The binder covered a largely helical surface near the C-terminal end of its target, a Retrotransposon gag domain-containing protein from Fusarium. Leucine and tryptophan side chains gave this surface a hydrophobic middle, bordered by loops and charged residues. The structures here were modelled and the outcomes computed, so every effect on binding is a prediction, with no measurement behind it.

Target sequence: MALFSPKREGLAATLSKPGDFLDWEHAYRIQAERLDLQQYLKRKTFLRDKPALPDIRKRKYTKTAQAQRTIRSETQESQESSQDNIQETANGTWVVSDLTEQGQKTFQQDLAFYQLEERIFTDEKKALGTLKDWVLRTVSPSFIRTCCQPHESIYEWHHNFRARCGRSEADETRDARNRYLTLLKTAPKTTSQAIQWLDKWEEALAKGQQRKVPETLYCSS

Starting binder sequence: SEEEIKRRIRRLMERLLRKIYKMIDIGEDGLSPEEEEEFGEEIDEISDELIEAAEELAEELEEEEEE

Structure prediction before any mutation:
């Protein structure tokens, strides 16, 4: 059995209790960015539909008169045994050589588009599966049971984790405001304190602006 | 109004930062204990005004929500 080594995973963050949430969320955002899925965290985003292979039977793929005469003969024979399967005969699948030159051109264009769409779908589905696997490896079974429903997007999973951990946007805004205001109350009295205060003030200001704390928005209005 | 309070906060922050940068420019050993106390008192006054302005902003925003 291979030894499990958490240090080899890079970001060793887990979510097993509410206090873990901030560190876990930071790691989660990094994983999503690595997989080009950061937009899935900003809003509810659906995986695109699996593309369908072009159906050569469709009328848009025009068939030669010779191929149509063959199908009429076979269709007339098979209609007596046919049910609601309208597109197949006992003798018949269409092949590309049954198509006119224009039909072949249209089919090849649709096939090329399908191949592109299928690759994009597959890559995105794989990335999303990788991110979901990361979540399932790093979050306790209790959090999975309460926060990760099968029909939900990863946006909803993330929101549910935050809600269960008791941190709301309002709480985060209040904490950022309190840090900023506390810093103002403890303004420096000595040169040594002034340098330390400036470092802390820049951090608190940036955090407050990130959370839209009104007292910190005076420069940007 | 909210914008008037924000402009007041801006002016107070500029005053506070000027004092702090002046302390840094003079250097750690450039101020006597009496001079440091005087800077501290001036900074405390500006900080008190900033806290008052922040409280006014919070009250203004609450009134807007209730209307």
């Amino acid at each position: 059995m291979a030894l499990f080594s958490p240090k080899r995973e890079g970001l060793a963050a887990t979510l097993s209790k509410p206090g873990d949430f901030l560190d876990w969320e930071h790691a989660y955002r990094i994983q999503a960015e690595r997989l080009d899925l950061q937009q899935y965290l900003k809003r509810k985003t659906f995986l695109r539909d699996k593309p369908a292979l072009p159906d050569i039977r469709k009328r848009k793929y025009t068939k030669t008169a010779q191929a149509q005469r063959t199908i009429r003969s076979e269709t007339q024979e098979s209609q007596e045994s046919s049910q609601d399967n309208i597109q197949e005969t006992a003798n018949g699948t269409w092949v590309v050589s049954d198509l006119t030159e224009q039909g072949q051109k249209t089919f090849q264009q649709d096939l090329a588009f399908y191949q592109l769409e299928e690759r994009i779908f597959t890559d995105e589905k794989k990335a999303l599966g990788t991110l979901k696997d990361w979540v399932l490896r790093t979050v306790s079974p209790s959090f999975i049971r309460t926060c990760c429903q099968p029909h939900e997007s990863i946006y909803e999973w993330h929101h549910n984790f935050r809600a269960r951990c008791g941190r709301s946007e309002a709480d985060e805004t209040r904490d950022a405001r309190n840090r900023y205001l506390t810093l103002l109350k403890t303004a420096p009295k000595t040169t040594s304190q002034a340098i330390q205060w400036l470092d802390k003030w820049e951090e608190a200001l940036a955090k407050g602006q990130q959370r839209k704390v009104p007292e910190t928005l005076y420069c940007s209005s | 109004s909210e914008e008037e309070i924000k402009r007041r906060i801006r002016r107070l922050m500029e005053r506070l930062l000027r004092k702090i940068y002046k302390m840094i420019d003079i250097g750690e050993d450039g101020l006597s204990p009496e001079e440091e106390e005087e800077f501290g008192e001036e900074i405390d006054e500006i900080s008190d005004e900033l806290i008052e302005a922040a409280e006014e902003l919070a009250e203004e925003l609450e009134e807007e929500e209730e209307e």

The binder had 67 residues and two helices; every residue numbered higher than that belongs to the target. Its first helix lay along target W197, L198, W201 and Y218, and its second ran past K189, L184, P214 and E215. Each design was built on the best one so far, the incumbent, and compared with it.

The first design was K6G+I20P, and the modelled interface deteriorated sharply. Binder I20 had rested against target P188, W197 and L198, while K6 only grazed P214 and Y218. The variant could not be placed reliably on the target. Glycine makes a helix more flexible and proline interrupts its backbone hydrogen bonding, so damage to the first helix was a plausible cause.

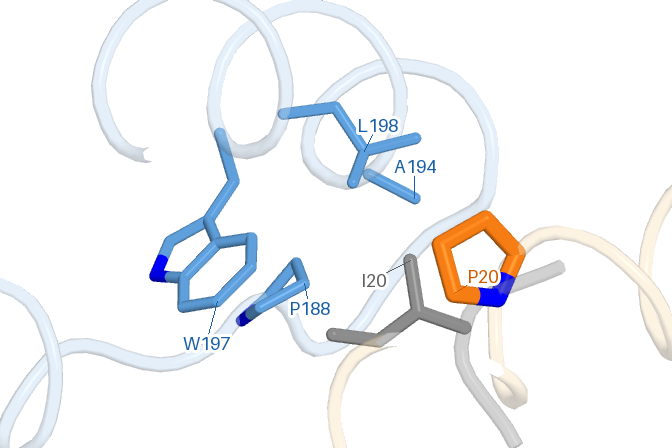
I20P, with the variant laid onto the earlier pose near target P188, W197 and L198; in close-ups the old side chain is gray, the new one orange and target residues blue. These views use one predicted model apiece and draw its polar contacts as dashes; the text counts only contacts that most of the models share.

With M13L+L17Y, predicted binding was reduced. Binder M13 had reached target L184, W201 and Y218, and L17 had leaned on W201. A shorter, branched leucine and a bulky tyrosine may have fitted poorly around that tryptophan, but the model gave no dependable arrangement in which to check this.

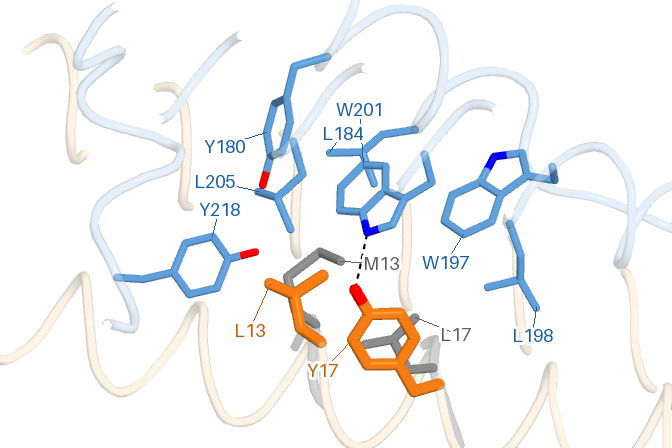
M13L+L17Y near target L184, W201 and Y218.

Y21N+E36M also reduced predicted binding. The ring of binder Y21 had covered target L198, and E36 had met T190 from the second helix. Asparagine offers a leucine much less nonpolar surface than tyrosine does, which might have mattered, although the variant's position was too uncertain to show it.

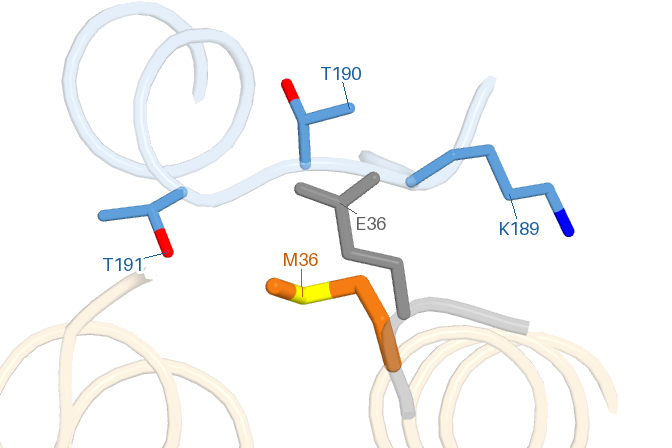
E36M near target K189, T190 and T191.

The next design carried R10Y+L61A, and its modelled interface deteriorated. Binder R10 had lain against target Y218, and L61 against P214. Tyrosine replaced a flexible, charged side chain with a rigid ring, and alanine removed most of the leucine's reach. No trustworthy complex emerged, and the starting binder remained the incumbent.

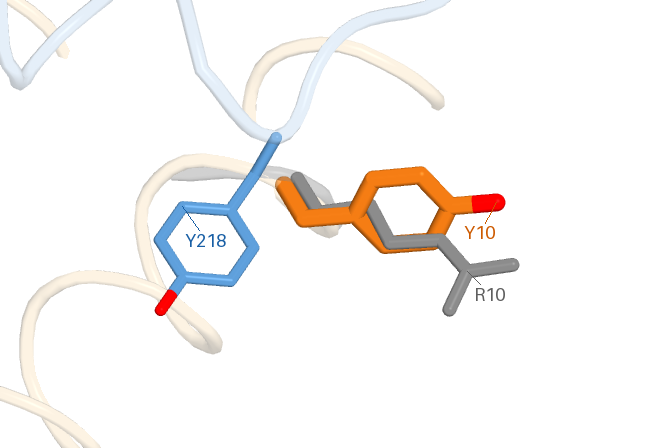
R10Y near target Y218.

M13Q+L17T improved predicted binding. Where methionine had made nonpolar contacts, binder Q13 hydrogen-bonded to target Y180 and the backbone of E215 while still lying against W201. T17 replaced the leucine's contact with a hydrogen bond to W201. Nearby, binder L16 gained contact with W201 and Y21 formed a hydrogen bond to E202. Binder I9 left Y218, E28 left T191, and S47 traded its hydrogen bond to the L184 backbone for side-chain contact.

This part of the target apparently offered polar partners among its aromatic rings, which an amide and a hydroxyl could satisfy. Neither substitution was tried alone, so the credit belonged to the pair. Both were carried forward in the new incumbent.

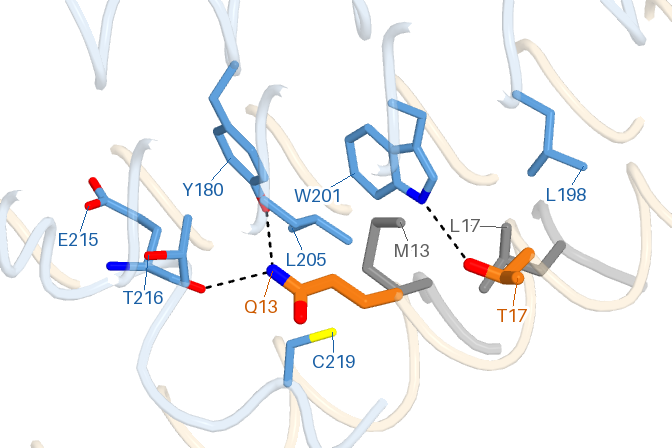
M13Q+L17T near target Y180, W201 and E215.

Under I20M+I43E, predicted binding fell steeply. Binder M20 met the same target residues as the isoleucine had, P188, W197 and L198, and E43 settled against A187, which I43 had only brushed. Binder M23 gained contact with T191, while E36 lost T190. These small shifts did not explain so large a loss. A flexible methionine may have filled the site less snugly, or the glutamate's charge may have been unwelcome beside a nonpolar patch.

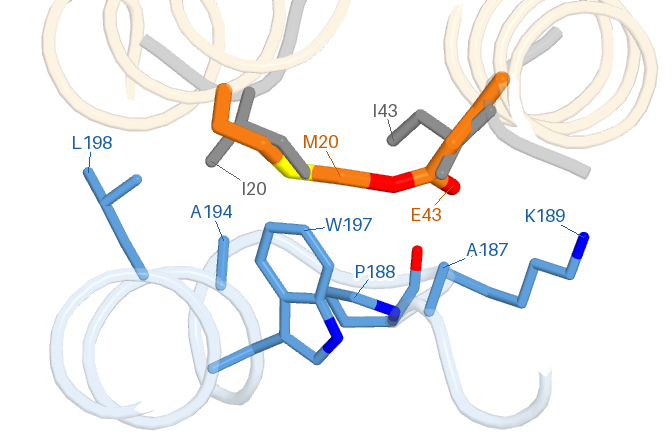
I20M+I43E near target A187, P188, W197 and L198.

R10K+Q13M greatly reduced predicted binding, and left the binder without a well-defined position. The returning methionine could not reproduce the hydrogen bonds from Q13 to target Y180 and the E215 backbone. Lysine kept the charge of R10 but lacked its flat guanidinium group, which can suit an aromatic neighbour such as Y218. Either change could have contributed.

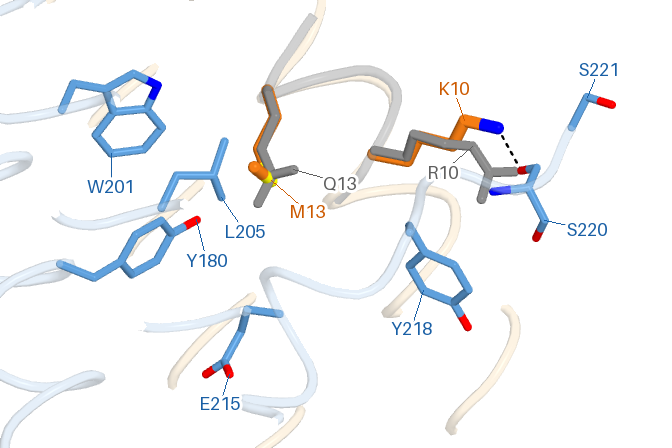
R10K+Q13M near target Y180, W201, E215 and Y218.

For I9K+R10K, the modelled interface deteriorated severely. In the incumbent, binder I9 had rested on target E215 and R10 on Y218. A lysine near a glutamate might have formed a salt bridge, but no reliable complex was obtained to support one. Sharing R10K with the previous design cast suspicion on that substitution without isolating it.

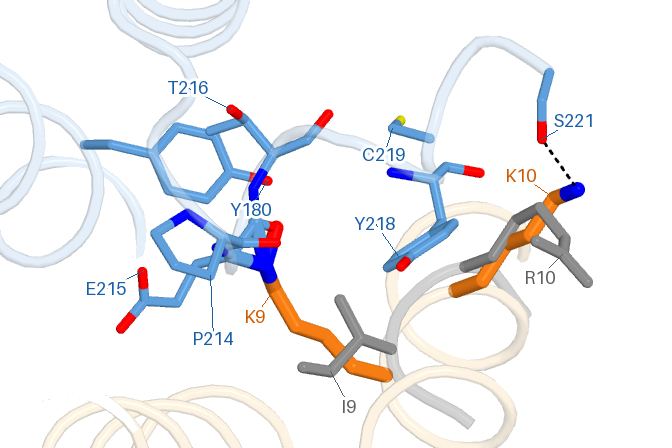
I9K+R10K near target E215 and Y218.

Y21H+L57Y brought a large drop in predicted binding. Binder H21 still touched target L198 but lacked the tyrosine's hydrogen bond to E202, perhaps because histidine is shorter. Y57 kept the leucine's neighbours, P214 and E215, yet binder L61 came away from P214 and Q13 from W201. The larger ring may have displaced this end of the binder.

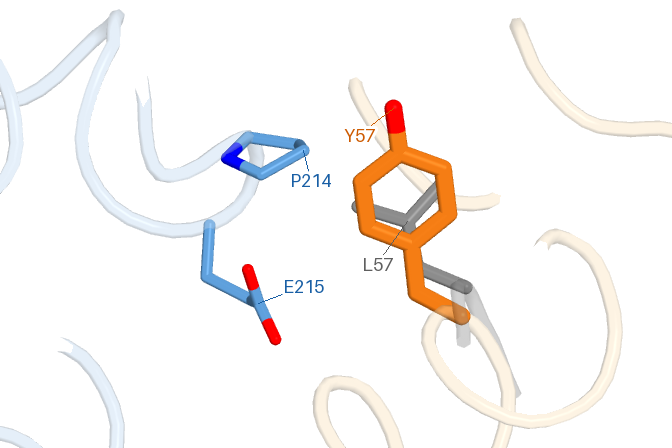
L57Y near target P214 and E215.

Next came I43P+L61T, with reduced predicted binding. Binder P43 skimmed target A187 and P188 much as the isoleucine had, whereas T61 made no lasting contact in place of the leucine's hold on P214. Binder S47 regained its hydrogen bond to the L184 backbone, but Q13 lost W201 and E36 lost T190. Both the uncovered target proline and a new proline inside the second helix were plausible costs.

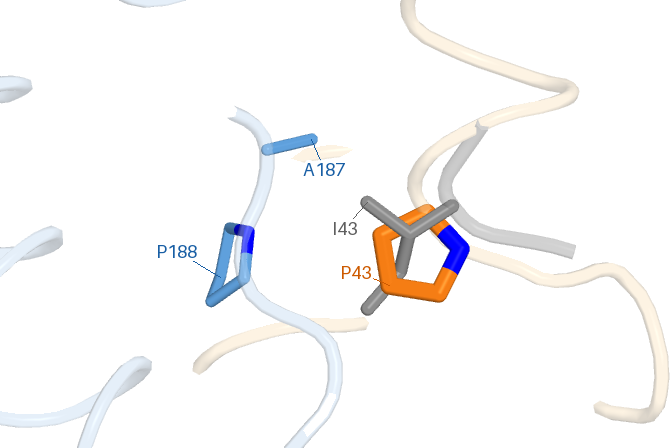
I43P near target A187 and P188.

With K6R+S47A, the modelled interface improved. Binder K6 had been lying against target Y218; R6 instead hydrogen-bonded to the backbone of P214 and made close contact with P214 and C219. Arginine's long reach and hydrogen-bond donors seemed well suited to a loop edge with an available carbonyl. A47 kept the serine's contact with L184, and alanine is both less polar and more favourable in a helix. The visible change was at position 6, though either substitution could have helped. Both were kept, and this design became the incumbent.

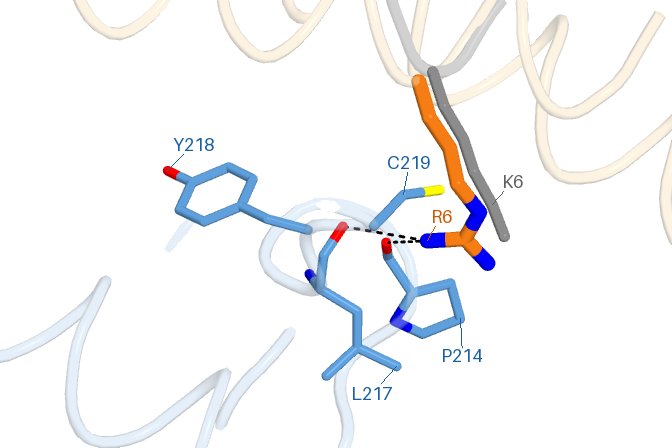
K6R near target P214, Y218 and C219.

R10P+L16F lowered predicted binding. Binder F16 added target L184 and A187 to the leucine's partners, W197 and W201, and P10 still met Y218. Binder E36 also gained a hydrogen bond to the T191 backbone. However, R6 lost its hold on P214, hydrogen bond included, and Q13 parted from W201. A helix distorted by proline, or lifted by the larger ring, could have cost more than the added contacts supplied.

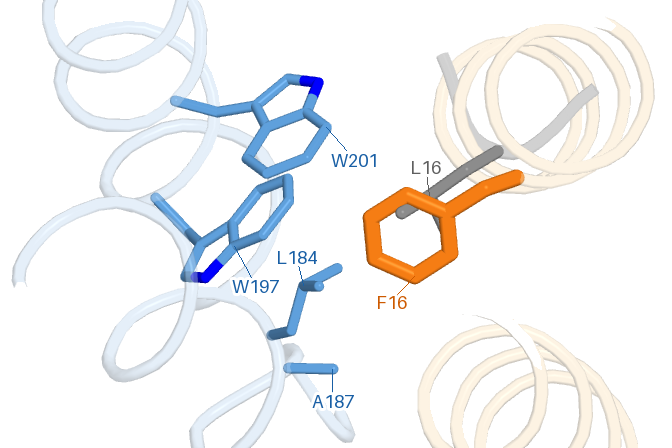
L16F near target L184, A187, W197 and W201.

After L16I+T17F, predicted binding was much reduced. Binder I16 only grazed target W197, where leucine had engaged both W197 and W201. F17 lay against L198 and W201 but could not make the threonine's hydrogen bond. Although Q13 gained contact with Y218, R6 let go of P214 and I24 of L198. Losses so far apart suggested that the first helix had been reseated, possibly by the extra bulk at position 17.

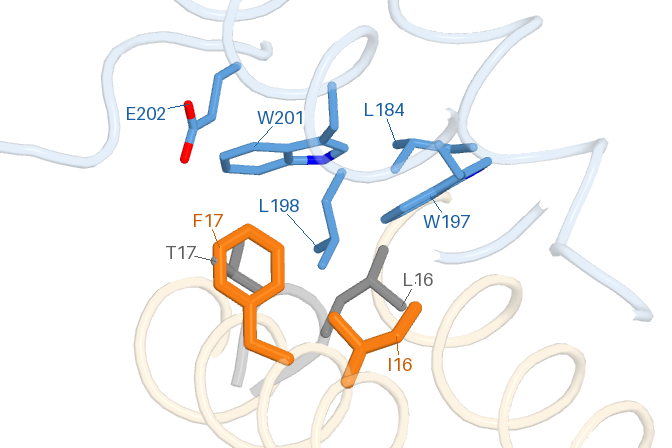
L16I+T17F near target W197, L198 and W201.

G27L+L57R made the modelled interface deteriorate markedly. Binder G27 had been only just in touch with target T191, and L57 had lain on P214 and E215. Leucine might have crowded the first site, and arginine brought charge to a contact previously made by a nonpolar side chain. The placement was too uncertain to test either idea.

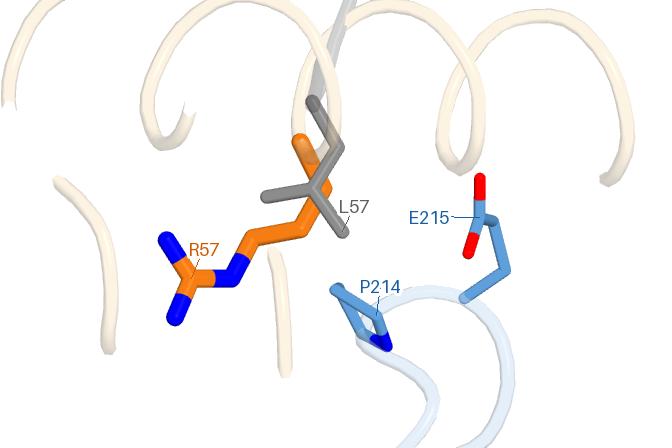
L57R near target P214 and E215.

I20E+L57M cut predicted binding heavily, again with no dependable complex. Glutamate would have put a charge among target P188, W197 and L198, where binder I20 had supplied a hydrophobic surface. That seemed a likelier problem than the conservative methionine near P214 and E215, but the two were not separated.

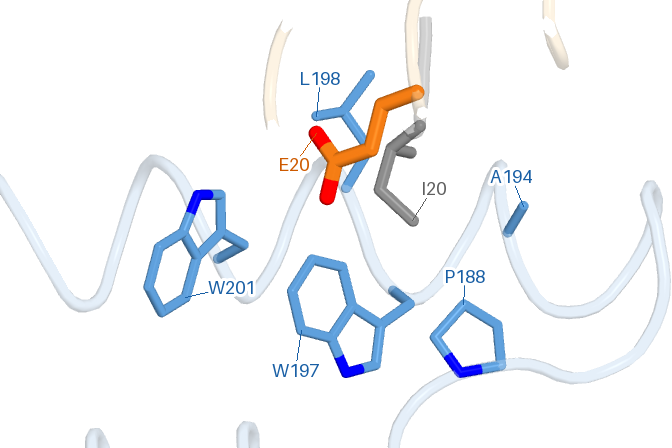
I20E, with the variant laid onto the earlier pose near target P188, W197 and L198.

For Q13I+L57N, predicted binding was strongly reduced. Binder I13 touched target W201, L205 and Y218 but gave up the glutamine's hydrogen bonds to Y180 and E215. N57 hydrogen-bonded to the P214 backbone in place of the leucine's nonpolar contacts, while R6 lost its own bond and contact there, and L16 lost W197. The new interactions apparently made poor replacements for the old.

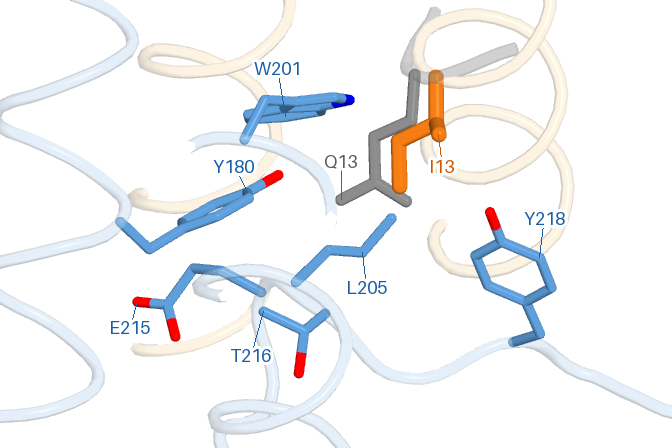
Q13I near target Y180, W201, L205 and Y218.

The modelled interface deteriorated with I24L+I51T. Binder L24 retained target A194 and I195 but no longer reached L198. The smaller, more polar T51 merely brushed L184, where isoleucine had covered L184 and K185. Binder E36 gained a hydrogen bond to the T191 backbone, and Q13 lost contact with W201. Thinner hydrophobic coverage from both helices was a reasonable explanation.

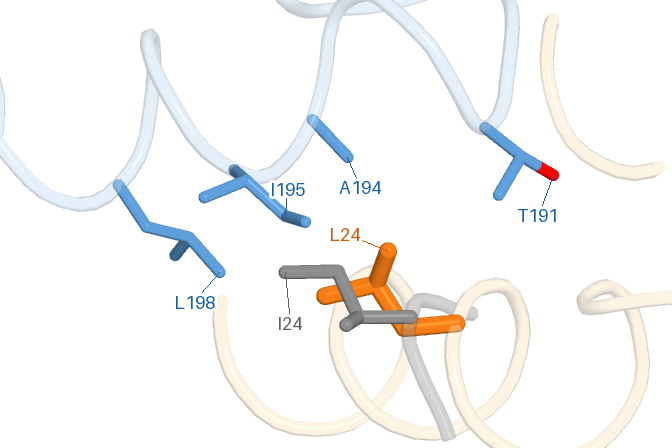
I24L near target A194, I195 and L198.

Q13I+A54L produced a large reduction in predicted binding. Isoleucine again removed the amide that had bonded to target Y180 and the E215 backbone, and leucine added bulk where binder A54 already sat close to E215. The model did not settle on a reliable complex, so crowding remained a conjecture.

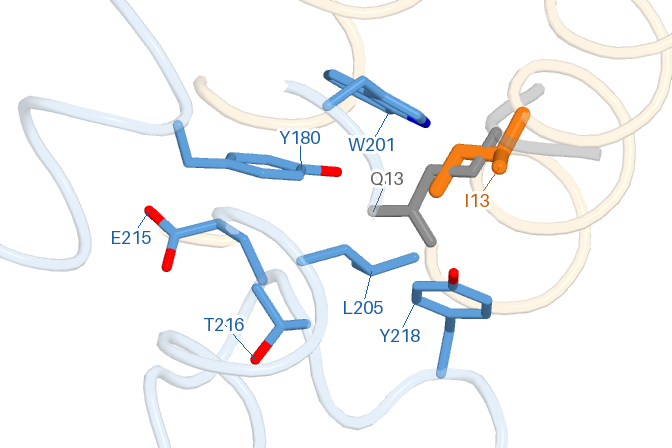
Q13I near target Y180, W201 and E215.

The best design overall was the incumbent carrying K6R+M13Q+L17T+S47A. Its predicted binding was greatly improved over the start, and its interface was modelled with confidence.

Final binder sequence: SEEEIRRRIRRLQERLTRKIYKMIDIGEDGLSPEEEEEFGEEIDEIADELIEAAEELAEELEEEEEE

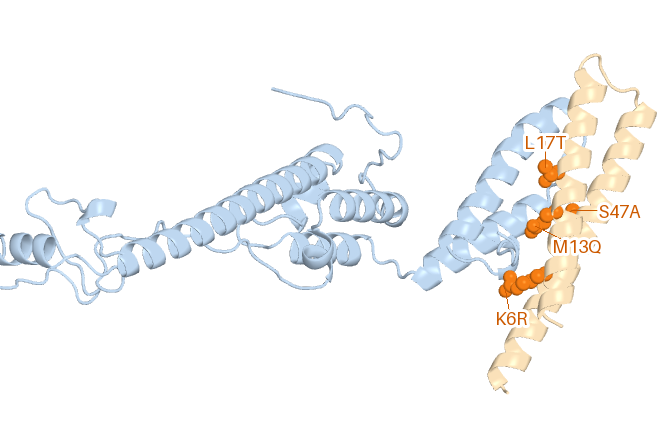
The whole final complex, with the target pale blue, the binder pale orange and side chains that differ from the start shown as orange spheres.

The predictions favored a hydrophobic core with well-placed hydrogen bonds beside it, though the paired substitutions left each single preference an inference. On the binder's first helix, aliphatic L16, I20 and I24 covered target W197, L198, W201 and their neighbours. Glutamine at 13 supplied an amide for Y180 and the E215 backbone, threonine at 17 a small hydroxyl-bearing partner for W201, and tyrosine at 21 both cover for L198 and a bond to E202. Arginine was favored at 6, for the P214 backbone, and at 10, against Y218. On the second helix, nonpolar A47, L50 and I51 covered L184, a small A54 sat against E215, and leucines at 57 and 61 held P214. Binder D44 kept a salt bridge to K189, though it was never varied.

The predictions disfavored designs with proline inside either helix, aromatic bulk at 17, a nonpolar replacement for Q13, or shorter side chains at 21, 51 and 61. Every design that replaced R10, I20 or L57 also fared worse, even when the replacement was chemically similar, so the modelled target was best served by keeping those side chains along with the hydrogen bonds around them.